The target was a 3 beta-hydroxysteroid dehydrogenase from Pseudomonadota, possibly a single domain of the full protein. Its site was a largely hydrophobic patch formed by helices, strands and a loop, with positively charged side chains around it.

Target sequence: MTNTQDNARSILVIGATGPTGIEICKQALAAGMKVRVLVRTPSRLPADLSSRLEVMQGDVLNSDAMIAATRGMDAVVSALGTPLQRTPVTLLSRGTQNIMQAMGQTGVSRLLCITGMGAGDSRGHGGFLYDRVILPLLLGQIYIDKDRQEQLVRASNLDWTLIRPAFLTNGVKTGQYRCIGQFEKHDRMGKISRADVAHFVVQELQRGEYLRQVANLSY

Starting sequence of the 90-residue helical minibinder: QSAEELLEWMMEVIAASYKAIEEEFKSDGPGAEELFKEMEELFEKFMEKLMEILDDDDDDEDAKEYMMELLFEYFHDLEDLFESFMEEEY

Modelled complex:
């Protein structure tokens, strides 16, 4: 028994000014969802997109702002990102902790959390240069924090899905990519467009096929 | 960090990538020569696009974003190139 008109899904997107977050917002709106965003700098949103969103100004690290943004939502999607840096990164794990606390206080249980290739058991599956050079020398601090982020989510009682895209590109939406659950020894992740990551997010919001599971996305 | 500091860091990682490929690749003369020739072509294209970014009037934060996107595209292409030459040994 379904009624598609009574319960239009309302989602909160964190990291909506980033290129992956923008694609998620666009595709969720196209699927008929109501989309709220919490952003530090609303002017960084494309104007034509911003007019179709419920825009709240605030910082993911502000607990009151996160609680206000989360209230009344059916799900939270985190596309939280951070600049490259050689010094320790804590934004991803601390931001995720605040998201999860707000979800607990507001009764929202569905979380889609985007991390990346190299987190958790995807480590070692990115290719020779990625695994040996790029991850340790360029992305090391970020991925220490992405591992913390994943640990927090896995330990929770939320209805979570962890999403690990391969190398992100700005290609078109194809709807055709691999969703790898468990790695075989020689499995390699390659690349995937941000449009196809957003395709997976919207589809998963509708289908719930990866509840409390990890989806590694790659062509 | 500034765009200049990011550039220096990027160059360090690119140099480490070249060193890693040189240490791993085991090929008789012509294969190695062709690989490194194609690596040079990729690097030249990367540098050309990088100079366009640095010559623009964009602010420092926008430039850094474009530099990062370009860098990851370059690394993916370099990985693909290396893998194609390693497959010839099978």
């Amino acid at each position: 028994m379904t009624n598609t008109q009574d319960n239009a899904r309302s989602i909160l997107v964190i990291g909506a000014t980033g290129p992956t977050g923008i694609e998620i917002c666009k595709q969720a709106l196209a699927a008929g969802m109501k989309v709220r965003v919490l952003v530090r700098t609303p002017s960084r949103l494309p104007a034509d997109l911003s007019s179709r969103l419920e825009v709240m100004q605030g910082d993911v690290l502000n607990s009151d702002a996160m609680i206000a943004a989360t209230r009344g939502m059916d799900a939270v999607v985190s596309a939280l990102g951070t600049p490259l840096q050689r010094t320790p990164v804590t934004l991803l794990s601390r931001g995720t902790q605040n998201i999860m606390q707000a979800m607990g206080q507001t009764g929202v249980s569905r979380l889609l959390c985007i991390t990346g290739m190299g987190a958790g058991d995807s480590r070692g599956h990115g290719g020779f240069l990625y695994d040996r050079v790029i991850l340790p020398l360029l992305l090391g601090q970020i991925y220490i924090d992405k591992d913390r982020q994943e640990q927090l989510v896995r330990a929770s009682n939320l209805d979570w899905t962890l999403i690990r895209p391969a190398f992100l590109t700005n290609g078109v939406k194809t709807g055709q990519y691999r969703c790898i659950g468990q790695f075989e020894k020689h499995d390699r992740m390659g690349k995937i467009s941000r449009a196809d990551v957003a395709h997976f997010v919207v589809q998963e919001l509708q289908r719930g096929e990866y509840l409390r599971q990890v989806a590694n996305l790659s062509y | 960090q500034s765009a200049e500091e990011l550039l220096e860091w990027m160059m360090e990682v690119i140099a480490a990538s070249y060193k890693a490929i040189e240490e791993e690749f085991k090929s008789d003369g012509p294969g190695a020569e062709e690989l490194f020739k194609e690596m040079e072509e990729l690097f030249e294209k990367f540098m050309e696009k990088l100079m366009e970014i640095l010559d623009d009037d964009d602010d420092d934060e926008d430039a850094k974003e474009y530099m990062m996107e370009l860098l990851f595209e370059y690394f993916h292409d370099l990985e693909d190139l290396f893998e194609s030459f390693m497959e010839e040994e099978y």

All structures and binding effects described here were computed, not measured.

At the start, the binder's first helix lay against target Leu84, Arg86, Phe128, Leu129, Leu137 and Leu138, while its third also reached target Ile134, Leu139, Phe167 and Lys191. Each step changed several binder residues in the working design, the best version so far.

Step 1 combined Ser17Asp, Leu71Asp, Phe72Met and Glu79Arg, and scored far below the starting design. No reliable pose emerged. Binder positions 17 and 71 had grazed target Leu129, Val133 and Leu138, so the aspartates may have put charge against a greasy surface. Arginine also replaced a glutamate that had hydrogen-bonded to the target backbone from Phe128 to Tyr130.

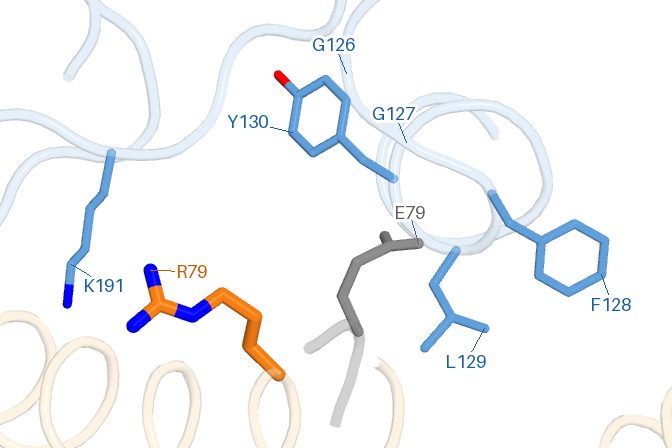
Glu79Arg, laid onto the earlier pose near target Phe128, Leu129 and Tyr130, with the old side chain gray, the new one orange and target residues blue. Here and below, any dashes link polar atoms that lie close in one sampled model; the text follows the consensus of the predictions, so the two can differ.

With Glu12Ile, Ala20Val, Ile21Val and Glu79Arg, step 2 came out far behind in the prediction. The complex could not be placed with confidence. Isoleucine could not keep binder Glu12's salt bridge to target Arg86, and the valines altered residues facing target Phe128 and Leu129. The recurring Arg79 was a suspect, perhaps repelled by nearby target Lys191, but was never tested alone.

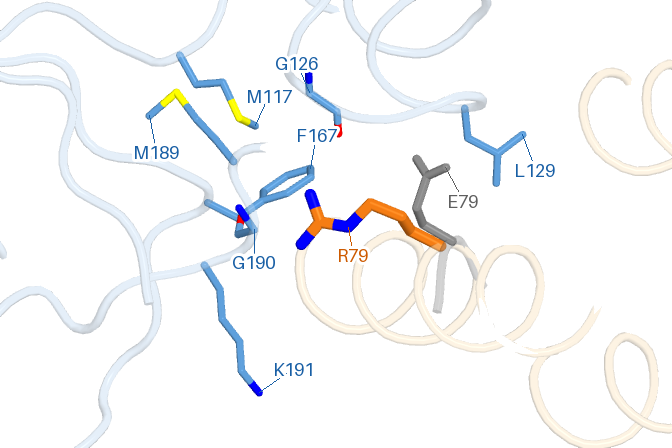
Glu79Arg, superimposed on the earlier pose near target Leu129, Phe167 and Lys191.

Step 3 made Trp9Gln, Phe72Tyr, Phe75Met and Leu78Ile, and scored far below the working design. Its pose was too uncertain to interpret. Binder Trp9 had covered the target's Leu84 to Arg86 loop and Leu138, and hydrogen-bonded to the Leu137 backbone. Glutamine offered much less nonpolar surface, a plausible cost when hydrophobic contacts on the third helix were changing too.

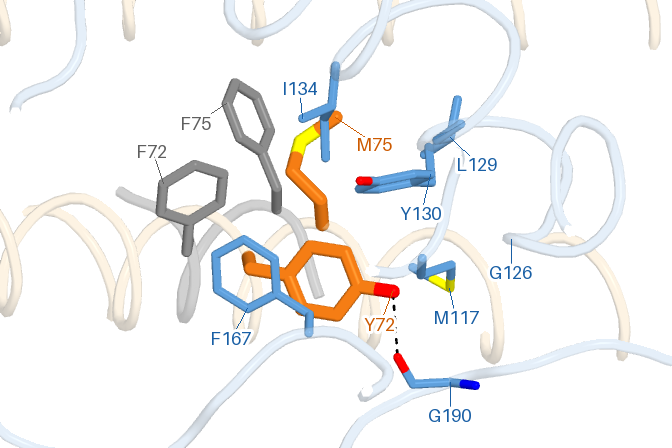
Phe72Tyr and Phe75Met, with target Leu129, Ile134 and Phe167.

Ser17Thr, Glu23Tyr, Phe75Leu and Glu83Pro left step 4 far behind in the prediction. Binder Thr17 settled against target Leu129 and Leu75 still met target Ile134, but the salt bridge from binder position 83 to target Arg188 vanished. Proline may also have distorted the third helix, since it lacks the backbone hydrogen a helix needs. Binder Ala20 and Phe82 both lost target Phe128, although binder Phe85 reached it.

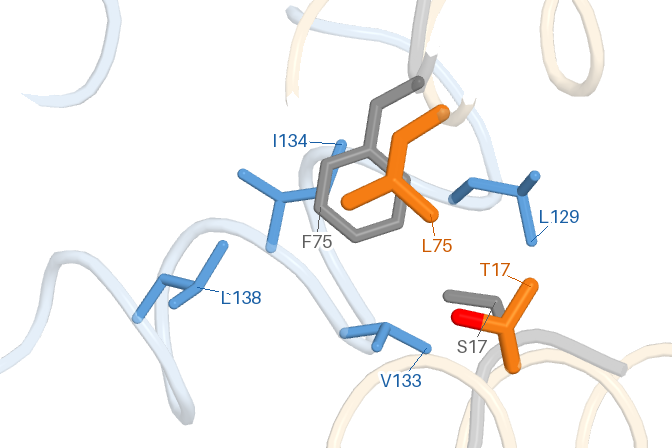
Phe75Leu and Ser17Thr, with target Leu129, Val133, Ile134 and Leu138.

In step 5, Trp9Phe, Ile21Val, Glu79Met and Glu88Ala together scored far below the working design. No dependable pose was found. The new side chains could not make the hydrogen bonds that binder Trp9 and Glu79 had formed with the target backbone, and valine offered less to target Leu129. The responsible change could not be singled out.

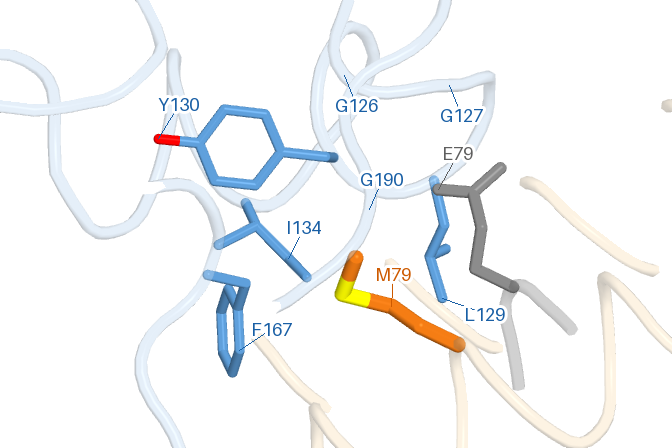
Glu79Met, with target Leu129, Tyr130, Ile134 and Phe167.

Step 6 paired His76Gly with Ser84Asn and came out ahead in the prediction, becoming the working design. Binder His76 had rested on target Phe167 and Lys191. Glycine instead made a backbone hydrogen bond to that lysine, while binder Asp80 gained a salt bridge to it and binder Phe72 reached target Leu84. Removing the ring probably let the helix sit closer. Binder position 84 made no lasting contact, so glycine was the likelier contributor.

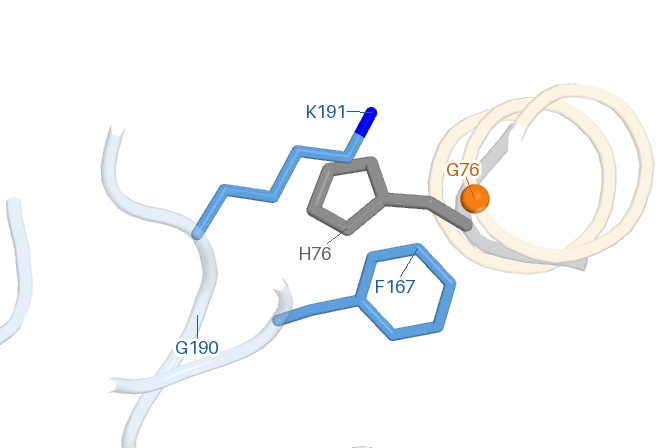
His76Gly, with target Phe167, Gly190 and Lys191.

Step 7 brought Glu40Gly, Leu70Ile, Asp77Lys and Phe82Tyr, and scored about level with the working design, which was kept. Tyrosine preserved the binder's aromatic contact with target Phe128. Binder position 77 only brushed target Lys191 with either charge, and positions 40 and 70 stayed off the interface.

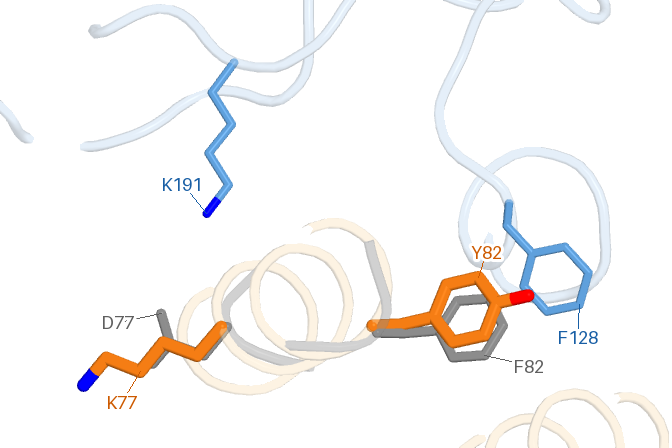
Phe82Tyr and Asp77Lys, with target Phe128 and Lys191.

Gln1Met, Ser17Ala, Glu79Met and Glu89Asn in step 8 scored above the working design and were all carried forward. Binder position 79 traded its hydrogen bonds to the target backbone for packing against target Leu129, Ile134 and Phe167. A flexible, nonpolar methionine plausibly suited that cluster, though its presence in step 5 showed that it was no guarantee. Binder Met1 gave up a hydrogen bond to the target Leu84 backbone, Ala17 remained a light contact, and Met68 picked up target Pro83.

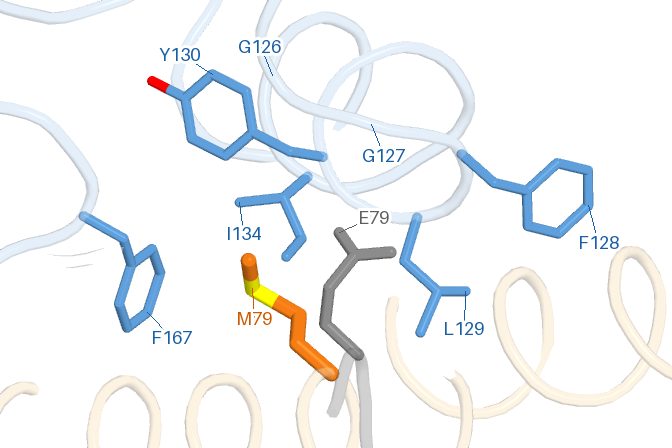
Glu79Met, with target Phe128, Leu129, Ile134 and Phe167.

Step 9 introduced Trp9Phe, Glu12Gln, Ala20His and Asp80Trp, and fell far behind in the prediction. The binder's salt bridge to target Arg86 became a neutral hydrogen bond, and the one to target Lys191 became simple packing. Binder Phe9 lost target Leu84, Gln85 and the Leu137 hydrogen bond, while His20 added target Val133. Giving up both charge pairs may have outweighed the added bulk.

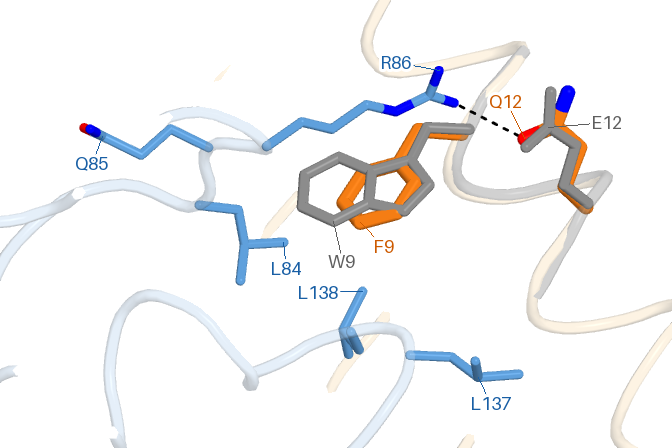
Trp9Phe and Glu12Gln, with target Leu84, Gln85, Arg86, Leu137 and Leu138.

Phe25Val, Glu38Arg, Leu50Ile and Met68Ala put step 10 ahead in the prediction, and it became the working design. Only binder position 68 touched the target steadily, with alanine keeping target Leu84 but releasing Pro83. The other changes lay in a binder loop and the second helix. The contacts did not explain the gain.

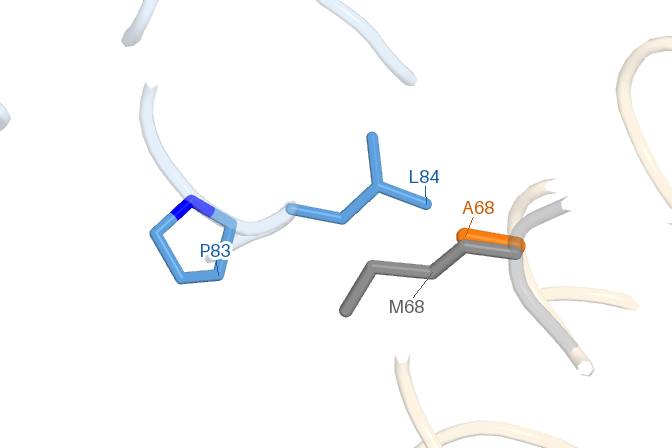
Met68Ala, with target Pro83 and Leu84.

Step 11 tried Trp9Phe, Met51Lys, Phe72Met and Glu83Asp, and scored roughly even with the working design, so nothing was adopted. Binder Phe9 lost target Leu84 and the backbone hydrogen bond, and Met72 retained only target Phe167. Binder Met1 and Leu6 gained target Gln85 and Leu84, respectively, perhaps compensating. Neither Phe9 nor Met72 was therefore ruinous in every setting.

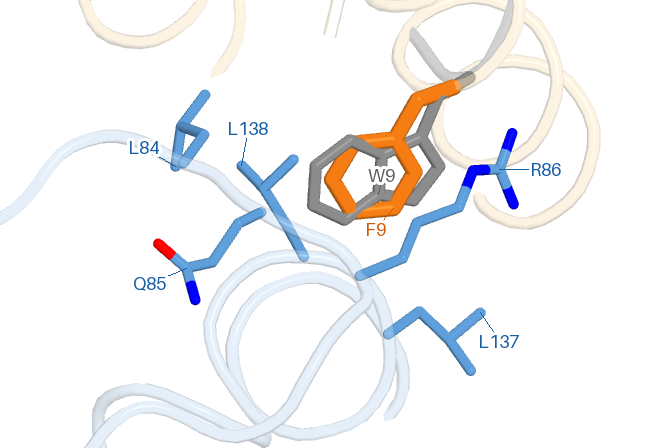
Trp9Phe, with target Leu84, Gln85, Arg86 and Leu138.

Phe75Leu and Phe82Tyr in step 12 came out neither ahead nor behind in the prediction, and were not kept. Binder Leu75 held target Ile134 but lost Leu138, while Tyr82 maintained contact with target Phe128 and Leu129. Both positions seemed to tolerate similar side chains, suggesting that the leucine alone had not sunk step 4.

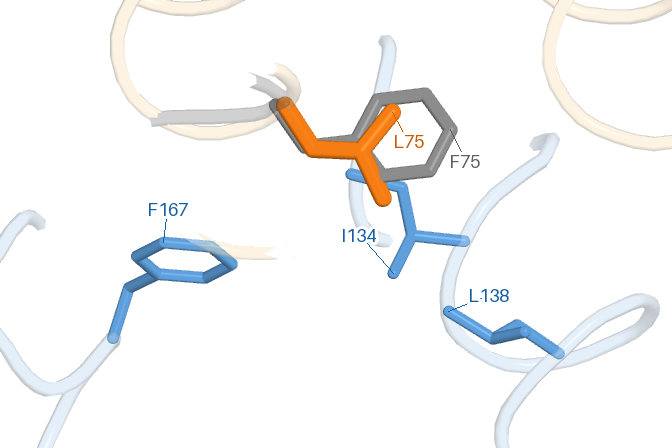
Phe75Leu, with target Ile134, Leu138 and Phe167.

Step 13, with Ile21Trp, Glu23Phe, Phe75Ser and Asp80Tyr, scored far below the working design. Binder Trp21 lost target Leu129, and both the small, polar Ser75 and the unchanged Phe72 lost target Leu138. Tyrosine at binder position 80 lay against target Lys191 without a salt bridge, and binder Gly76's hydrogen bond disappeared. New contacts elsewhere apparently could not offset these losses.

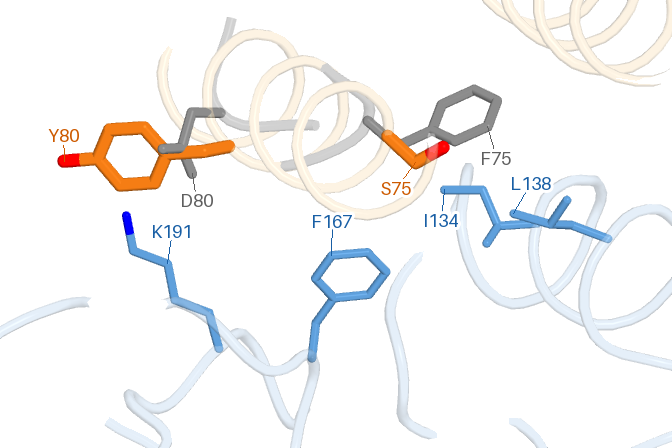
Phe75Ser and Asp80Tyr, with target Ile134, Leu138, Phe167 and Lys191.

Trp9Glu, Glu12Tyr, Phe72Ile and Asp77Leu made up step 14, which landed far behind in the prediction. Binder Glu9 took over the salt bridge to target Arg86 from position 12, but abandoned tryptophan's other contacts. Binder Ile72 reached only target Phe167. Moving a charge pair evidently did not make up for uncovering target Leu84 and Leu138 at both positions.

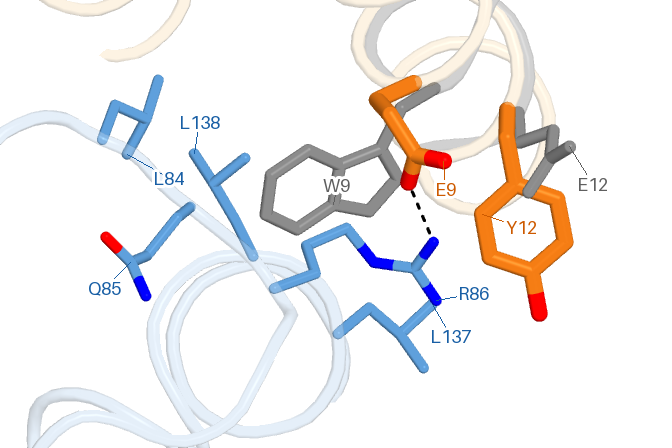
Trp9Glu and Glu12Tyr, with target Leu84, Arg86, Leu137 and Leu138.

In step 15, Ala20Leu, Leu71Tyr, Gly76Met and Leu78Trp scored far below the working design. Binder Met76 lay on target Phe167 and Lys191, as histidine had, and the backbone hydrogen bond was gone. Binder Leu20 met target Arg132 instead of Phe128. Tyr71 and Trp78 kept their partners, but binder Val13 and Ala68 lost target Leu138 and Leu84, respectively. The enlarged side chains may have propped the surfaces apart.

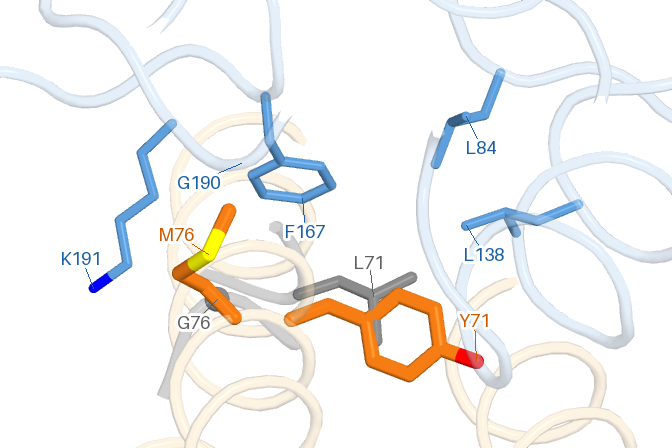
Gly76Met and Leu71Tyr, with target Leu84, Leu138, Phe167 and Lys191.

Step 16 combined Glu24Gln, Glu65Tyr, Phe72Tyr and Gly76Ala, and scored about the same as the working design, which stayed in place. Binder Tyr65 lost the salt bridge to target Arg44, Tyr72 kept only target Leu139 and Phe167, and Ala76 exchanged the Lys191 hydrogen bond for contact with Phe167. A new salt bridge from binder Glu69 to target Arg194, and binder Leu6 meeting target Leu84, may have balanced the losses.

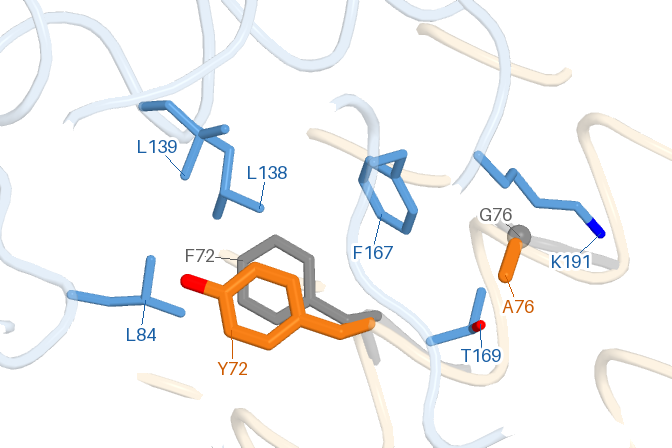
Phe72Tyr and Gly76Ala, with target Leu84, Leu139, Phe167 and Lys191.

With Val13Gly, Glu65Asp, Phe72Leu and Asp80Asn, step 17 came out behind in the prediction. Binder Gly13 lost valine's packing against target Leu137 and Leu138, Leu72 kept only target Phe167, and Leu71 also lost Leu138. The shorter Asp65 and neutral Asn80 no longer formed salt bridges to target Arg44 and Lys191. The cost was probably shared between hydrophobic and charged contacts.

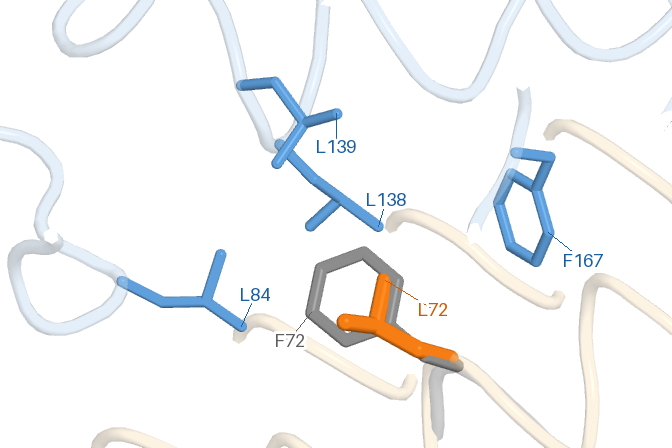
Phe72Leu, with target Leu84, Leu138, Leu139 and Phe167.

The best design was the one from step 10, which also carried the changes from steps 6 and 8. It scored far above the start, with a confidently predicted interface.

Final sequence: MSAEELLEWMMEVIAAAYKAIEEEVKSDGPGAEELFKRMEELFEKFMEKIMEILDDDDDDEDAKEYMAELLFEYFGDLMDLFENFMEENY

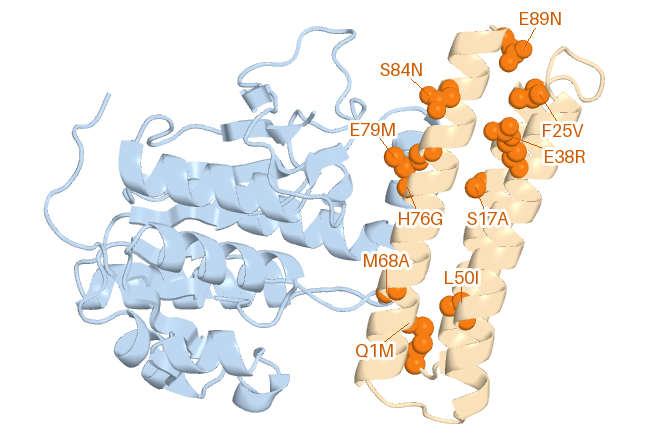
The whole final complex, with the target pale blue, the binder pale orange and side chains that differ from the start as orange spheres.

The predictions favored broad hydrophobic cover of this target. Binder Trp9, Val13, Leu71, Phe72 and Phe75 surrounded target Leu138, with the two aromatics at 9 and 72 also reaching target Leu84. Binder Ala20, Ile21, Leu78 and Phe82 covered target Phe128 and Leu129, and Met79 linked target Leu129, Ile134 and Phe167. Phenylalanine at binder position 9, methionine or tyrosine at 72, leucine at 75 and tyrosine at 82 were tolerated in some combinations, without a predicted gain.

The favored design also had little bulk at binder positions 68 and 76, with glycine at 76 and alanine tolerated there. Around the rim, it paired acids with the target's basic residues: binder Glu12 with Arg86, Asp62 and Glu65 with Arg44, and Asp80 with Lys191. Every variant that replaced Glu12 or Asp80 scored lower. Because changes came in groups, the warnings remained inferences, but the predictions argued against charged or small polar residues in place of the main hydrophobic contacts, arginine at binder position 79, bulk at 20 or 76, and proline within the third helix.